Side-chain changes in a nanobody against a cupin domain protein

The starting design was a 113-residue nanobody modelled against strands and neighbouring loops of a cupin type-2 domain-containing protein from candidate division NC10. All structures and effects on binding described here were computed, not measured in a laboratory.

Target sequence: MIIHTSAIEGYEPPLPRKGILKYLVDPEKTGAKSFVMGFTSIEPGTGTVLAQHPEEEAYYLLRGRARAMVGGEVKEVGPGTVIFIPSNARHQIDSLGPEPLEFVWTTSPQPKRLAPKENWKKIPPA

Starting nanobody: DVQLVESGGGLVQPGGSLRLSCAASESISSVFFMAWYRQGPGEQRELVAVIYFRGTTLYADSVKGRFTISRDNAKNMVYLLMSNLRPEDTAVYYCNRGGDDPWGQGTQVTVSS

This is the structural model for those sequences.
């Protein structure tokens, strides 16, 4: 499958995060079996809840400035940064602005269940 | 773990105001966010207001325009100013930073004529 991300449905996660999440590679959309890839945009001045999970995760920052924590280490970072999140490492990220924070992320192995989307607003493809 | 103690709840009439306080046992100046949650009878806990590291605030639609979250980092305090209270705002209110810290006892707000 070769598709521009503008053609992919997005979601608005509930507070405290404010932004957009798109599943790019997942079992439902692509039939992928080994990993999930997504895109996240976070509005300036907002950020994620603390997360912790057995799946390994990595971010690649595309745009904006961030304050990121992994395993207690906190660092301000910008575009071109790779963030590796080991299995069960606590992690959290803020969008510092003035531009939205945008990054791709990937997890492996696939979680048995993706984040619950039933209460999230859908953002139609362009 | 940060311990959080809520206070300032009480019984008020519809249209009234209350100011809730949250005292943190450790510095909150560098946390990613602080938030107020509420849990009504038989309901799940829901987020109502959040204040982020750099001071941005966000609110649930049900309280927008009526509630104001703020913080005083020097005193390790977070506040929730509630105005124009309605019966549906009746709940136990909790503060938390959205991590794995224990929940406090909360503070009861009852809006009744």
């Amino acid at each position: 499958m070769i598709i521009h991300t503008s053609a992919i449905e997005g979601y608005e996660p509930p507070l405290p995060r404010k932004g957009i999440l798109k599943y790019l590679v997942d079992p439902e959309k692509t039939g992928a079996k080994s990993f999930v890839m997504g895109f996240t945009s976070i509005e300036p001045g907002t950020g994620t809840v603390l997360a912790q999970h057995p799946e390994e995760e990595a971010y690649y920052l595309l745009r904006g400035r961030a304050r990121a924590m992994v395993g207690g280490e906190v660092k301000e970072v910008g575009p071109g940064t790779v963030i590796f999140i080991p299995s069960n490492a606590r992690h959290q990220i803020d969008s510092l602005g003035p531009e939205p924070l945008e990054f791709v992320w990937t997890t492996s192995p696939q979680p048995k269940r993706l984040a619950p989307k039933e209460n999230w607003k859908k953002i139609p493809p362009a | 773990d940060v311990q959080l103690v809520e206070s300032g709840g009480g019984l008020v009439q519809p249209g009234g105001s209350l100011r809730l306080s949250c005292a943190a046992s450790e510095s909150i100046s560098s946390v990613f966010f602080m938030a107020w949650y509420r849990q009504g009878p038989g309901e799940q806990r829901e987020l109502v207001a959040v204040i982020y590291f750099r001071g941005t605030t966000l609110y649930a639609d049900s309280v927008k325009g009526r509630f104001t979250i703020s913080r005083d980092n020097a005193k390790n305090m977070v506040y929730l100013l509630m105005s124009n209270l309605r019966p549906e705002d009746t709940a136990v209110y909790y503060c938390n930073r959205g991590g794995d810290d224990p929940w406090g006892q909360g503070t009861q707000v009852t809006v009744s004529s």

Numbering runs sequentially along each chain, without an antibody scheme. In CDR1, the binder's Phe32 lay across target Arg67, Met69, Gln92, Ile93 and Asp94, with Phe33 against target Pro16 and Val49. CDR2 covered the target loops around Pro16 and Gly45 and also reached Arg67, while framework Leu47 met target Leu15 and Pro16. Each variant was compared with the parent sequence, meaning the best design up to that point. Changed residues always belong to the binder.

1. Changing Tyr52 to Arg in CDR2, together with Tyr59 to Trp, made predicted affinity fall sharply. Tyr52 had rested on target Pro16, Gly45 and Thr46 and hydrogen bonded to the Pro16 backbone, whereas Tyr59 only grazed target Leu15. The variant had no reliable pose. Replacing a well-seated ring with a flexible, charged chain is the likelier cause, though the changes were not separated.

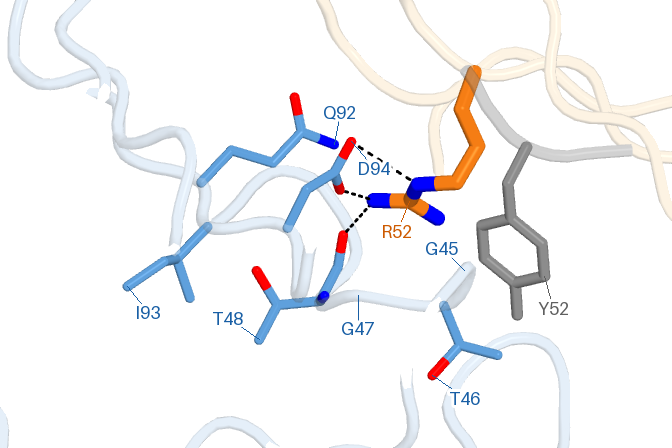
Tyr52 to Arg near target Gly45, Thr46 and Asp94, with the old side chain gray, the new one orange and target residues blue. Only one of the repeated predictions is pictured each time, with dashes for its possible hydrogen bonds; the text counts only contacts that most of the models share.

2. With Ser30 to Arg in CDR1 and Tyr52 to Phe, predicted binding was stronger, and both were carried forward. Arg30 kept the backbone hydrogen bond to target Arg67, despite bringing like charges together. Phe52 gave up the bond to target Pro16 but extended its contact to Gly47, and binder Arg54 settled against target Leu96. A closer ring fit may have helped, but neither change can take the credit alone.

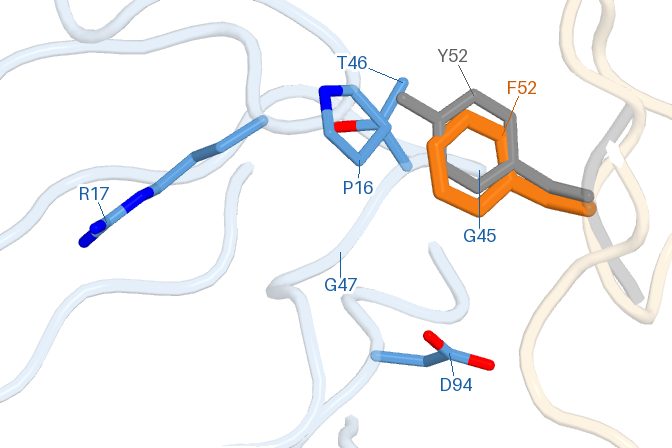
Tyr52 to Phe beside target Pro16, Gly45, Thr46 and Gly47.

3. Leu58 to Pro in CDR2 and Gly99 to Glu in CDR3 gave a variant far inferior by the score. Leu58 had covered target Leu15, Lys18 and Thr46, while Gly99 merely brushed Leu50. No dependable complex emerged. Proline may have distorted the binder's backbone, or glutamate may have been unwelcome beside a hydrophobic residue.

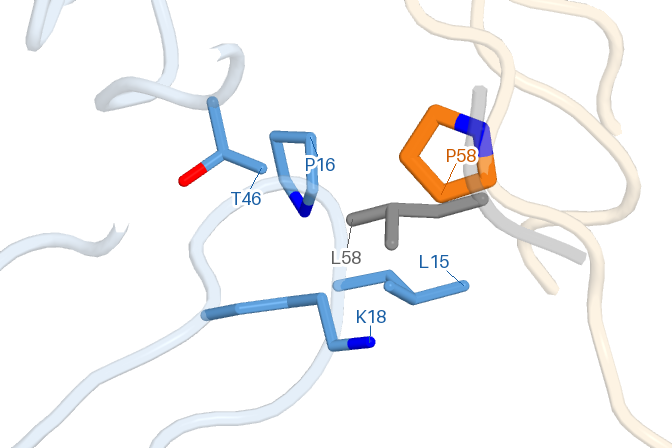
Leu58 to Pro near target Leu15, Pro16, Lys18 and Thr46.

4. Phe53 to Leu, alone in CDR2, was predicted to impair binding severely. The ring had lain against target Arg67, and without it the nanobody could not be placed with confidence. Aromatic faces pair well with arginine's flat, charged end, an interaction that leucine presumably could not replace.

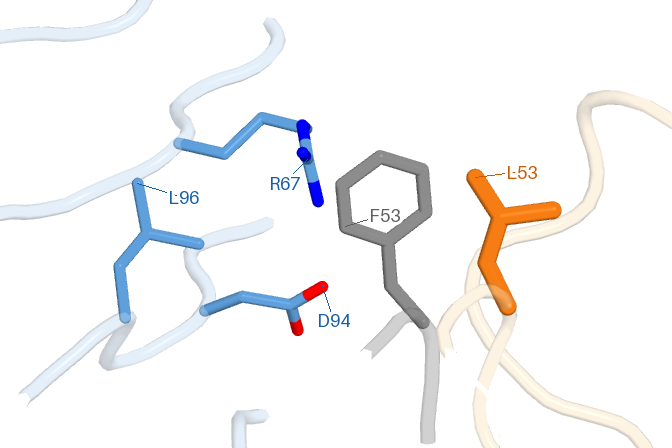
Phe53 to Leu near target Arg67, Asp94 and Leu96.

5. Predicted affinity dropped steeply when Phe32 was changed to Arg. The phenylalanine had spanned the target strands from Arg67 and Met69 across to Asp94, and the variant's placement was uncertain. Even with Asp94 available as a partner, a positive charge probably suited this partly hydrophobic patch beside Arg67 poorly.

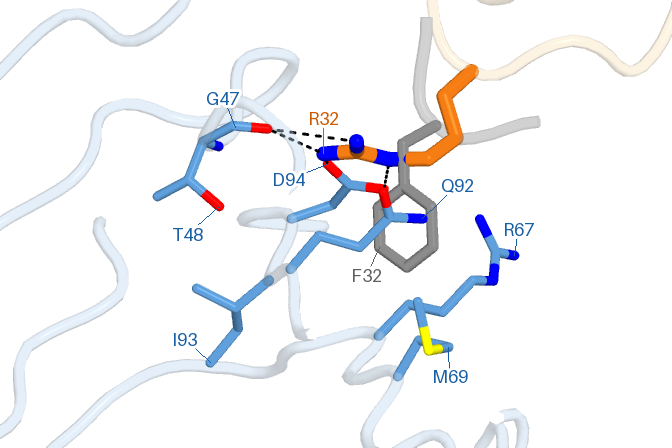
Phe32 to Arg among target Arg67, Met69, Gln92, Ile93 and Asp94.

6. The variant with Phe52 to Tyr and Arg54 to Asp was expected to be a much weaker binder. Tyr52 regained its hydrogen bond to the target's Pro16 backbone but left the Gly45 loop for Lys18, and Asp54 had no lasting contact where arginine had met Leu96. The pose shifted, drawing binder Phe32 off target Met69, Gln92 and Ile93. New contacts with target Arg17 and Gly45 apparently did not compensate.

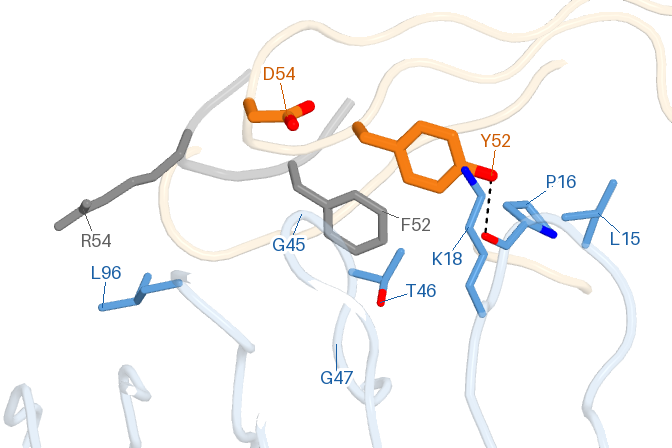
Phe52 to Tyr and Arg54 to Asp, with target Pro16, Lys18, Gly45 and Leu96.

7. Predicted binding was far weaker with Phe32 to Leu and Phe53 to Met. Both rings had touched target Arg67, and Phe32 had also covered the neighbouring strand. No trustworthy pose remained. Both replacements were hydrophobic, which suggests that ring shape mattered at one or both positions.

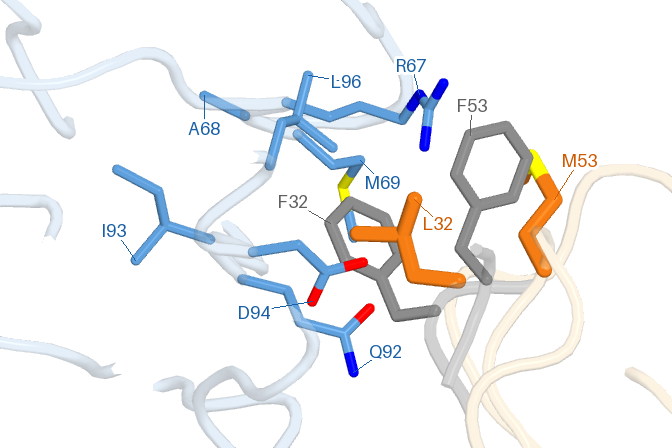
Phe32 to Leu and Phe53 to Met around target Arg67, Met69, Gln92 and Asp94.

8. Arg30 to Ile, paired with Thr56 to Val in CDR2, lowered predicted affinity greatly. Arg30 had made a backbone hydrogen bond to target Arg67, and Thr56 had bonded to the backbone of target Gly45. Valine resembles threonine in shape but lacks its hydroxyl, so it could not keep that bond. With no convincing pose, the share due to each change stayed unclear.

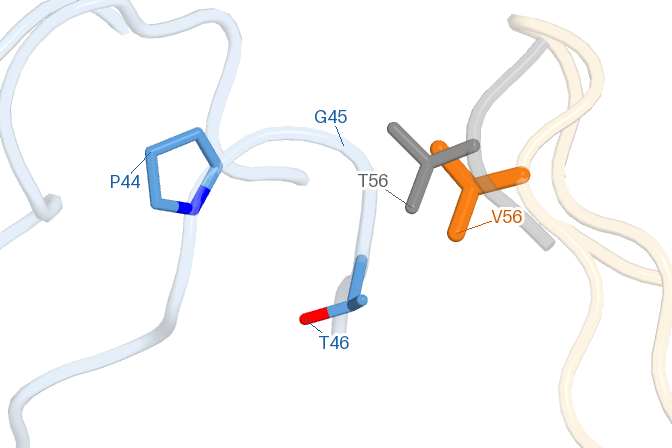
Thr56 to Val beside target Pro44, Gly45 and Thr46.

9. On its own, Thr56 to Asn was inferior by the score. Asparagine still touched target Gly45 but lost the hydrogen bond to its backbone. Being polar was apparently not enough without the geometry to reach a partner.

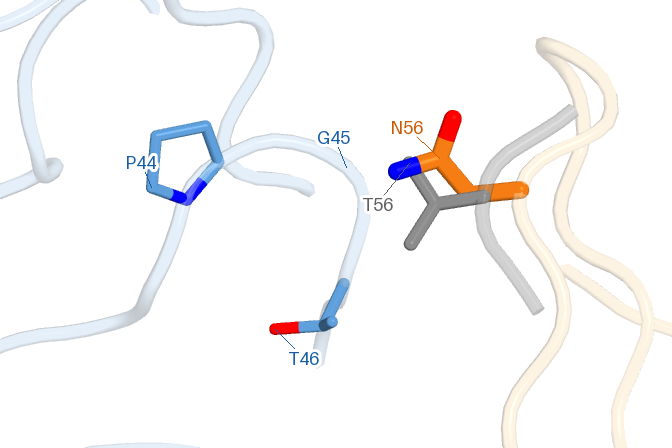
Thr56 to Asn beside target Pro44, Gly45 and Thr46.

10. Predicted affinity rose with Thr56 to Arg, which joined the parent sequence. In place of threonine's bond to target Gly45, arginine formed a salt bridge with Glu43 and a hydrogen bond to the Pro44 backbone, while lying along Gly45 and Thr46. Its length and positive charge seem to have matched this loop's acidic side chain and exposed backbone.

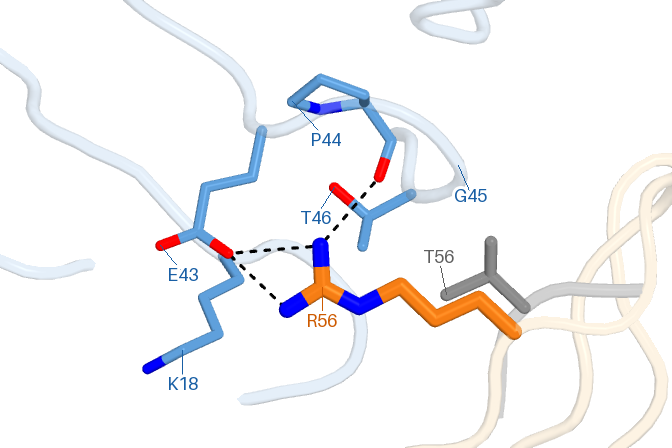
Thr56 to Arg near target Glu43, Pro44, Gly45 and Thr46.

11. Changing Phe33 to Glu in CDR1 was predicted to weaken binding drastically. Phe33 had sat against target Pro16 and Val49, and the variant found no credible binding position. Neither residue offers a partner for a carboxylate, so the change probably traded hydrophobic contact for the cost of burying a charge.

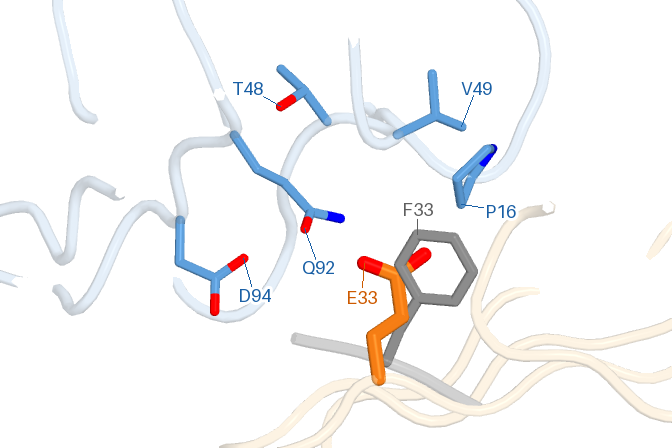
Phe33 to Glu near target Pro16 and Val49, with the variant laid onto the earlier design's pose.

12. Thr57 to Ile in CDR2 and Asp100 to Gly in CDR3 were together predicted to improve binding, and both were kept. Position 57 had no persistent target contact before or after. Gly100 gave up a salt bridge with target Arg90 and only skimmed Leu50, but binder Gly98 gained backbone hydrogen bonds to target Leu50 and Gln92. A more flexible CDR3 may have settled closer, although an indirect contribution from Ile57 cannot be excluded.

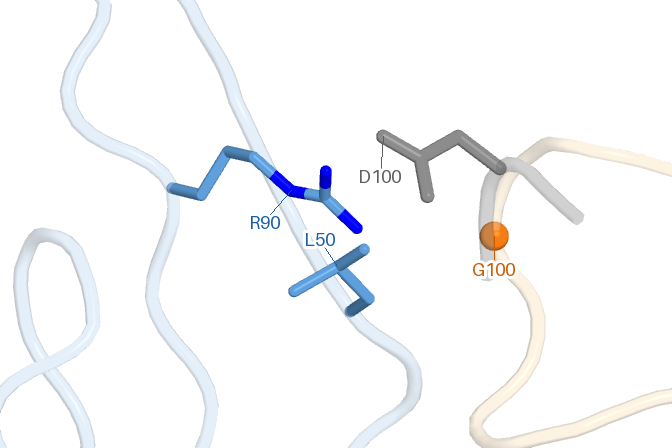
Asp100 to Gly near target Leu50 and Arg90.

13. Phe53 to Leu, now made in the updated parent sequence, gave weaker predicted binding. Phe53 had by then been touching both Arg67 and Leu96 of the target. Leucine retained only Arg67, and binder Val31 lost its backbone hydrogen bond to that residue. The complex held this time, but a ring again appeared to suit Arg67 better.

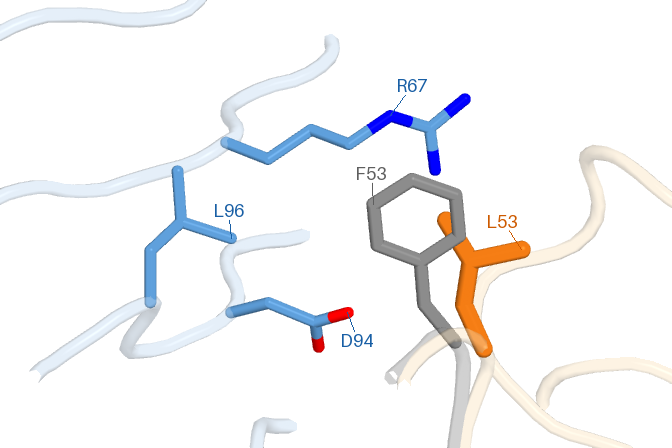
Phe53 to Leu in the updated parent sequence, with target Arg67, Asp94 and Leu96.

14. Combining Val31 to Ile in CDR1 with Phe53 to Leu produced a large fall in predicted affinity. Ile31 lacked valine's backbone bond to target Arg67, Leu53 scarcely reached Arg67, and binder Gly98 lost its bond to target Gln92. Since Leu53 alone had cost less, the extra bulk at position 31 probably loosened the fit further.

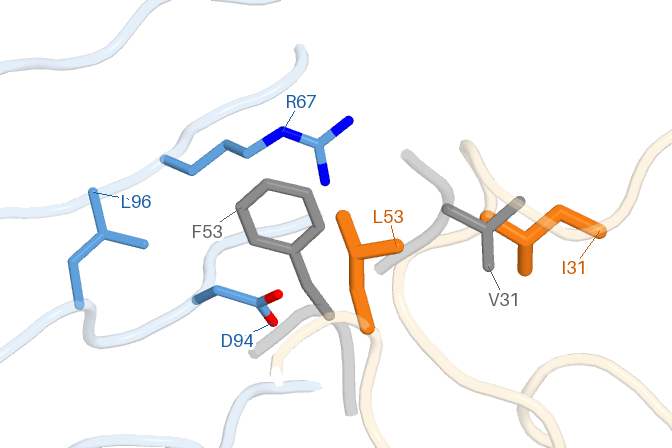
Val31 to Ile and Phe53 to Leu near target Arg67, Asp94 and Leu96.

15. Phe32 to Val left the design far inferior by the score. Valine still touched target Gln92 and Asp94 but no longer met Arg67, Met69 or Ile93. It was apparently too small to bridge the strands as the ring had done.

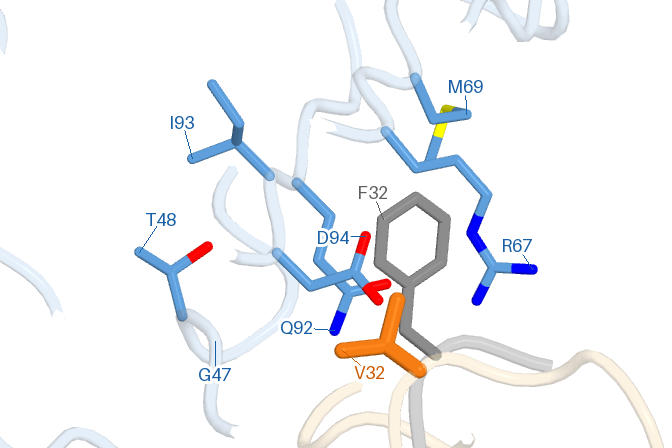
Phe32 to Val among target Arg67, Met69, Gln92, Ile93 and Asp94.

16. With Phe53 to Tyr and Gly98 to Phe in CDR3, the nanobody was expected to be a stronger binder, and it became the parent sequence. Tyr53 kept a ring on target Arg67, though it left Leu96. Phe98 lost glycine's bond to target Gln92 but preserved the backbone pairing with Leu50 and added side-chain contact there. That hydrophobic contact is a plausible source of the gain, but it was not tested separately.

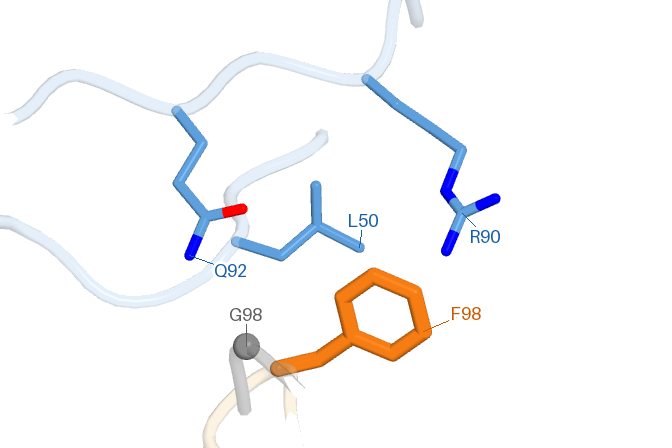
Gly98 to Phe near target Leu50, Arg90 and Gln92.

17. Phe52 to His and Phe98 to Leu were predicted to impair binding heavily. His52 kept target Gly45 but left Pro16, Thr46 and Gly47, hydrogen bonding to Asp94 instead. Leu98 moved from target Leu50 to Pro16 and Val49, which binder Phe33 abandoned for Thr46 and Gly47. Binder Val31 also lost its bond to target Arg67. The new contacts seem to have come at the expense of the established fit.

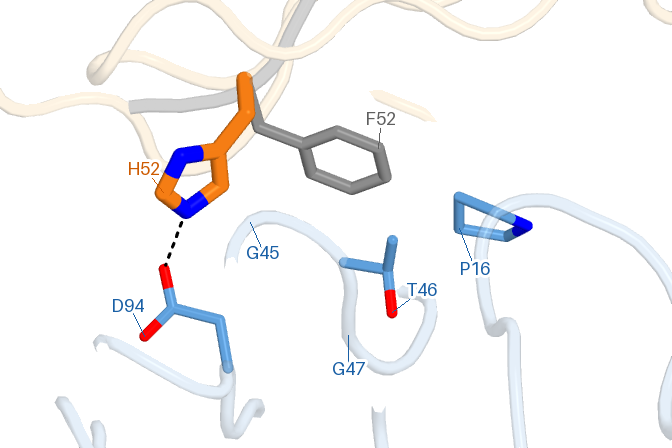
Phe52 to His near target Pro16, Gly45, Thr46 and Asp94.

18. After Phe98 to Met and Gly99 to Ser, predicted binding was much weaker. Met98 kept the backbone bond to target Leu50, but its side chain rested on Val49 instead. Ser99 hydrogen bonded to target Gln92, where glycine had only brushed Val49. Losing the ring on Leu50 or glycine's flexibility may have mattered, but the contacts do not explain so large a loss.

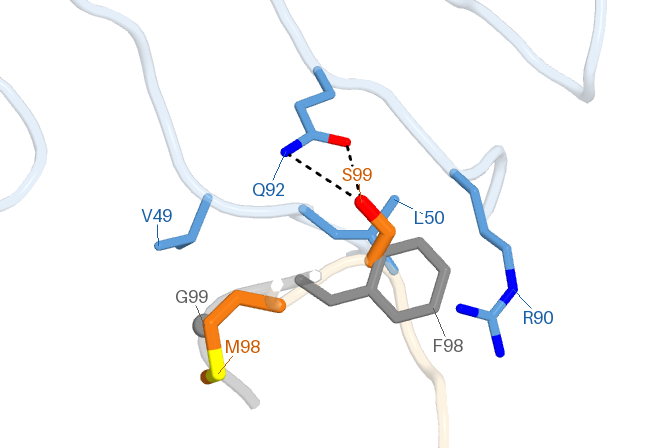
Phe98 to Met and Gly99 to Ser near target Val49, Leu50 and Gln92.

The best design overall was variant 16, with a confidently modelled interface and far stronger predicted binding than the start. It carried Arg30, Phe52, Tyr53, Arg56, Ile57, Phe98 and Gly100.

Final nanobody: DVQLVESGGGLVQPGGSLRLSCAASESISRVFFMAWYRQGPGEQRELVAVIFYRGRILYADSVKGRFTISRDNAKNMVYLLMSNLRPEDTAVYYCNRFGGDPWGQGTQVTVSS

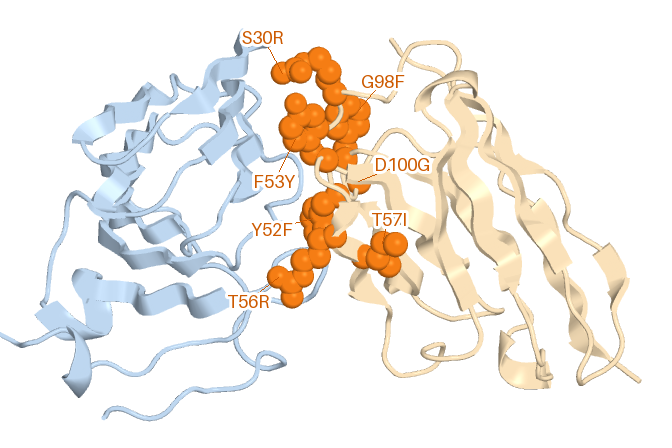
The whole final complex, with the target pale blue, the binder pale orange and side chains that differ from the start as orange spheres.

For this target, the predictions favored an interface built on aromatic rings. Binder Phe32 bridged the target strands around Met69 and Ile93, Phe33 covered Pro16 and Val49, and Phe or Tyr at position 53 faced Arg67. Phe52 on the Gly45 loop and Phe98 on Leu50 also belonged to the favored set, though each arrived with another change. The clearest single gain came from Arg56, long and positive enough to reach target Glu43. Backbone hydrogen bonds to target Arg67 and Leu50, and the contacts of binder Leu47, Val50, Arg54 and Leu58, completed the interface.

The predictions disfavored charge at binder positions 32 and 33, aliphatic replacements for the rings at 32 and 53, and a residue at 56 that lacked a polar partner. Bulk at 31, proline at 58, aspartate at 54 and replacements for Gly99 appeared only in unfavorable pairs, so the case against them was less certain.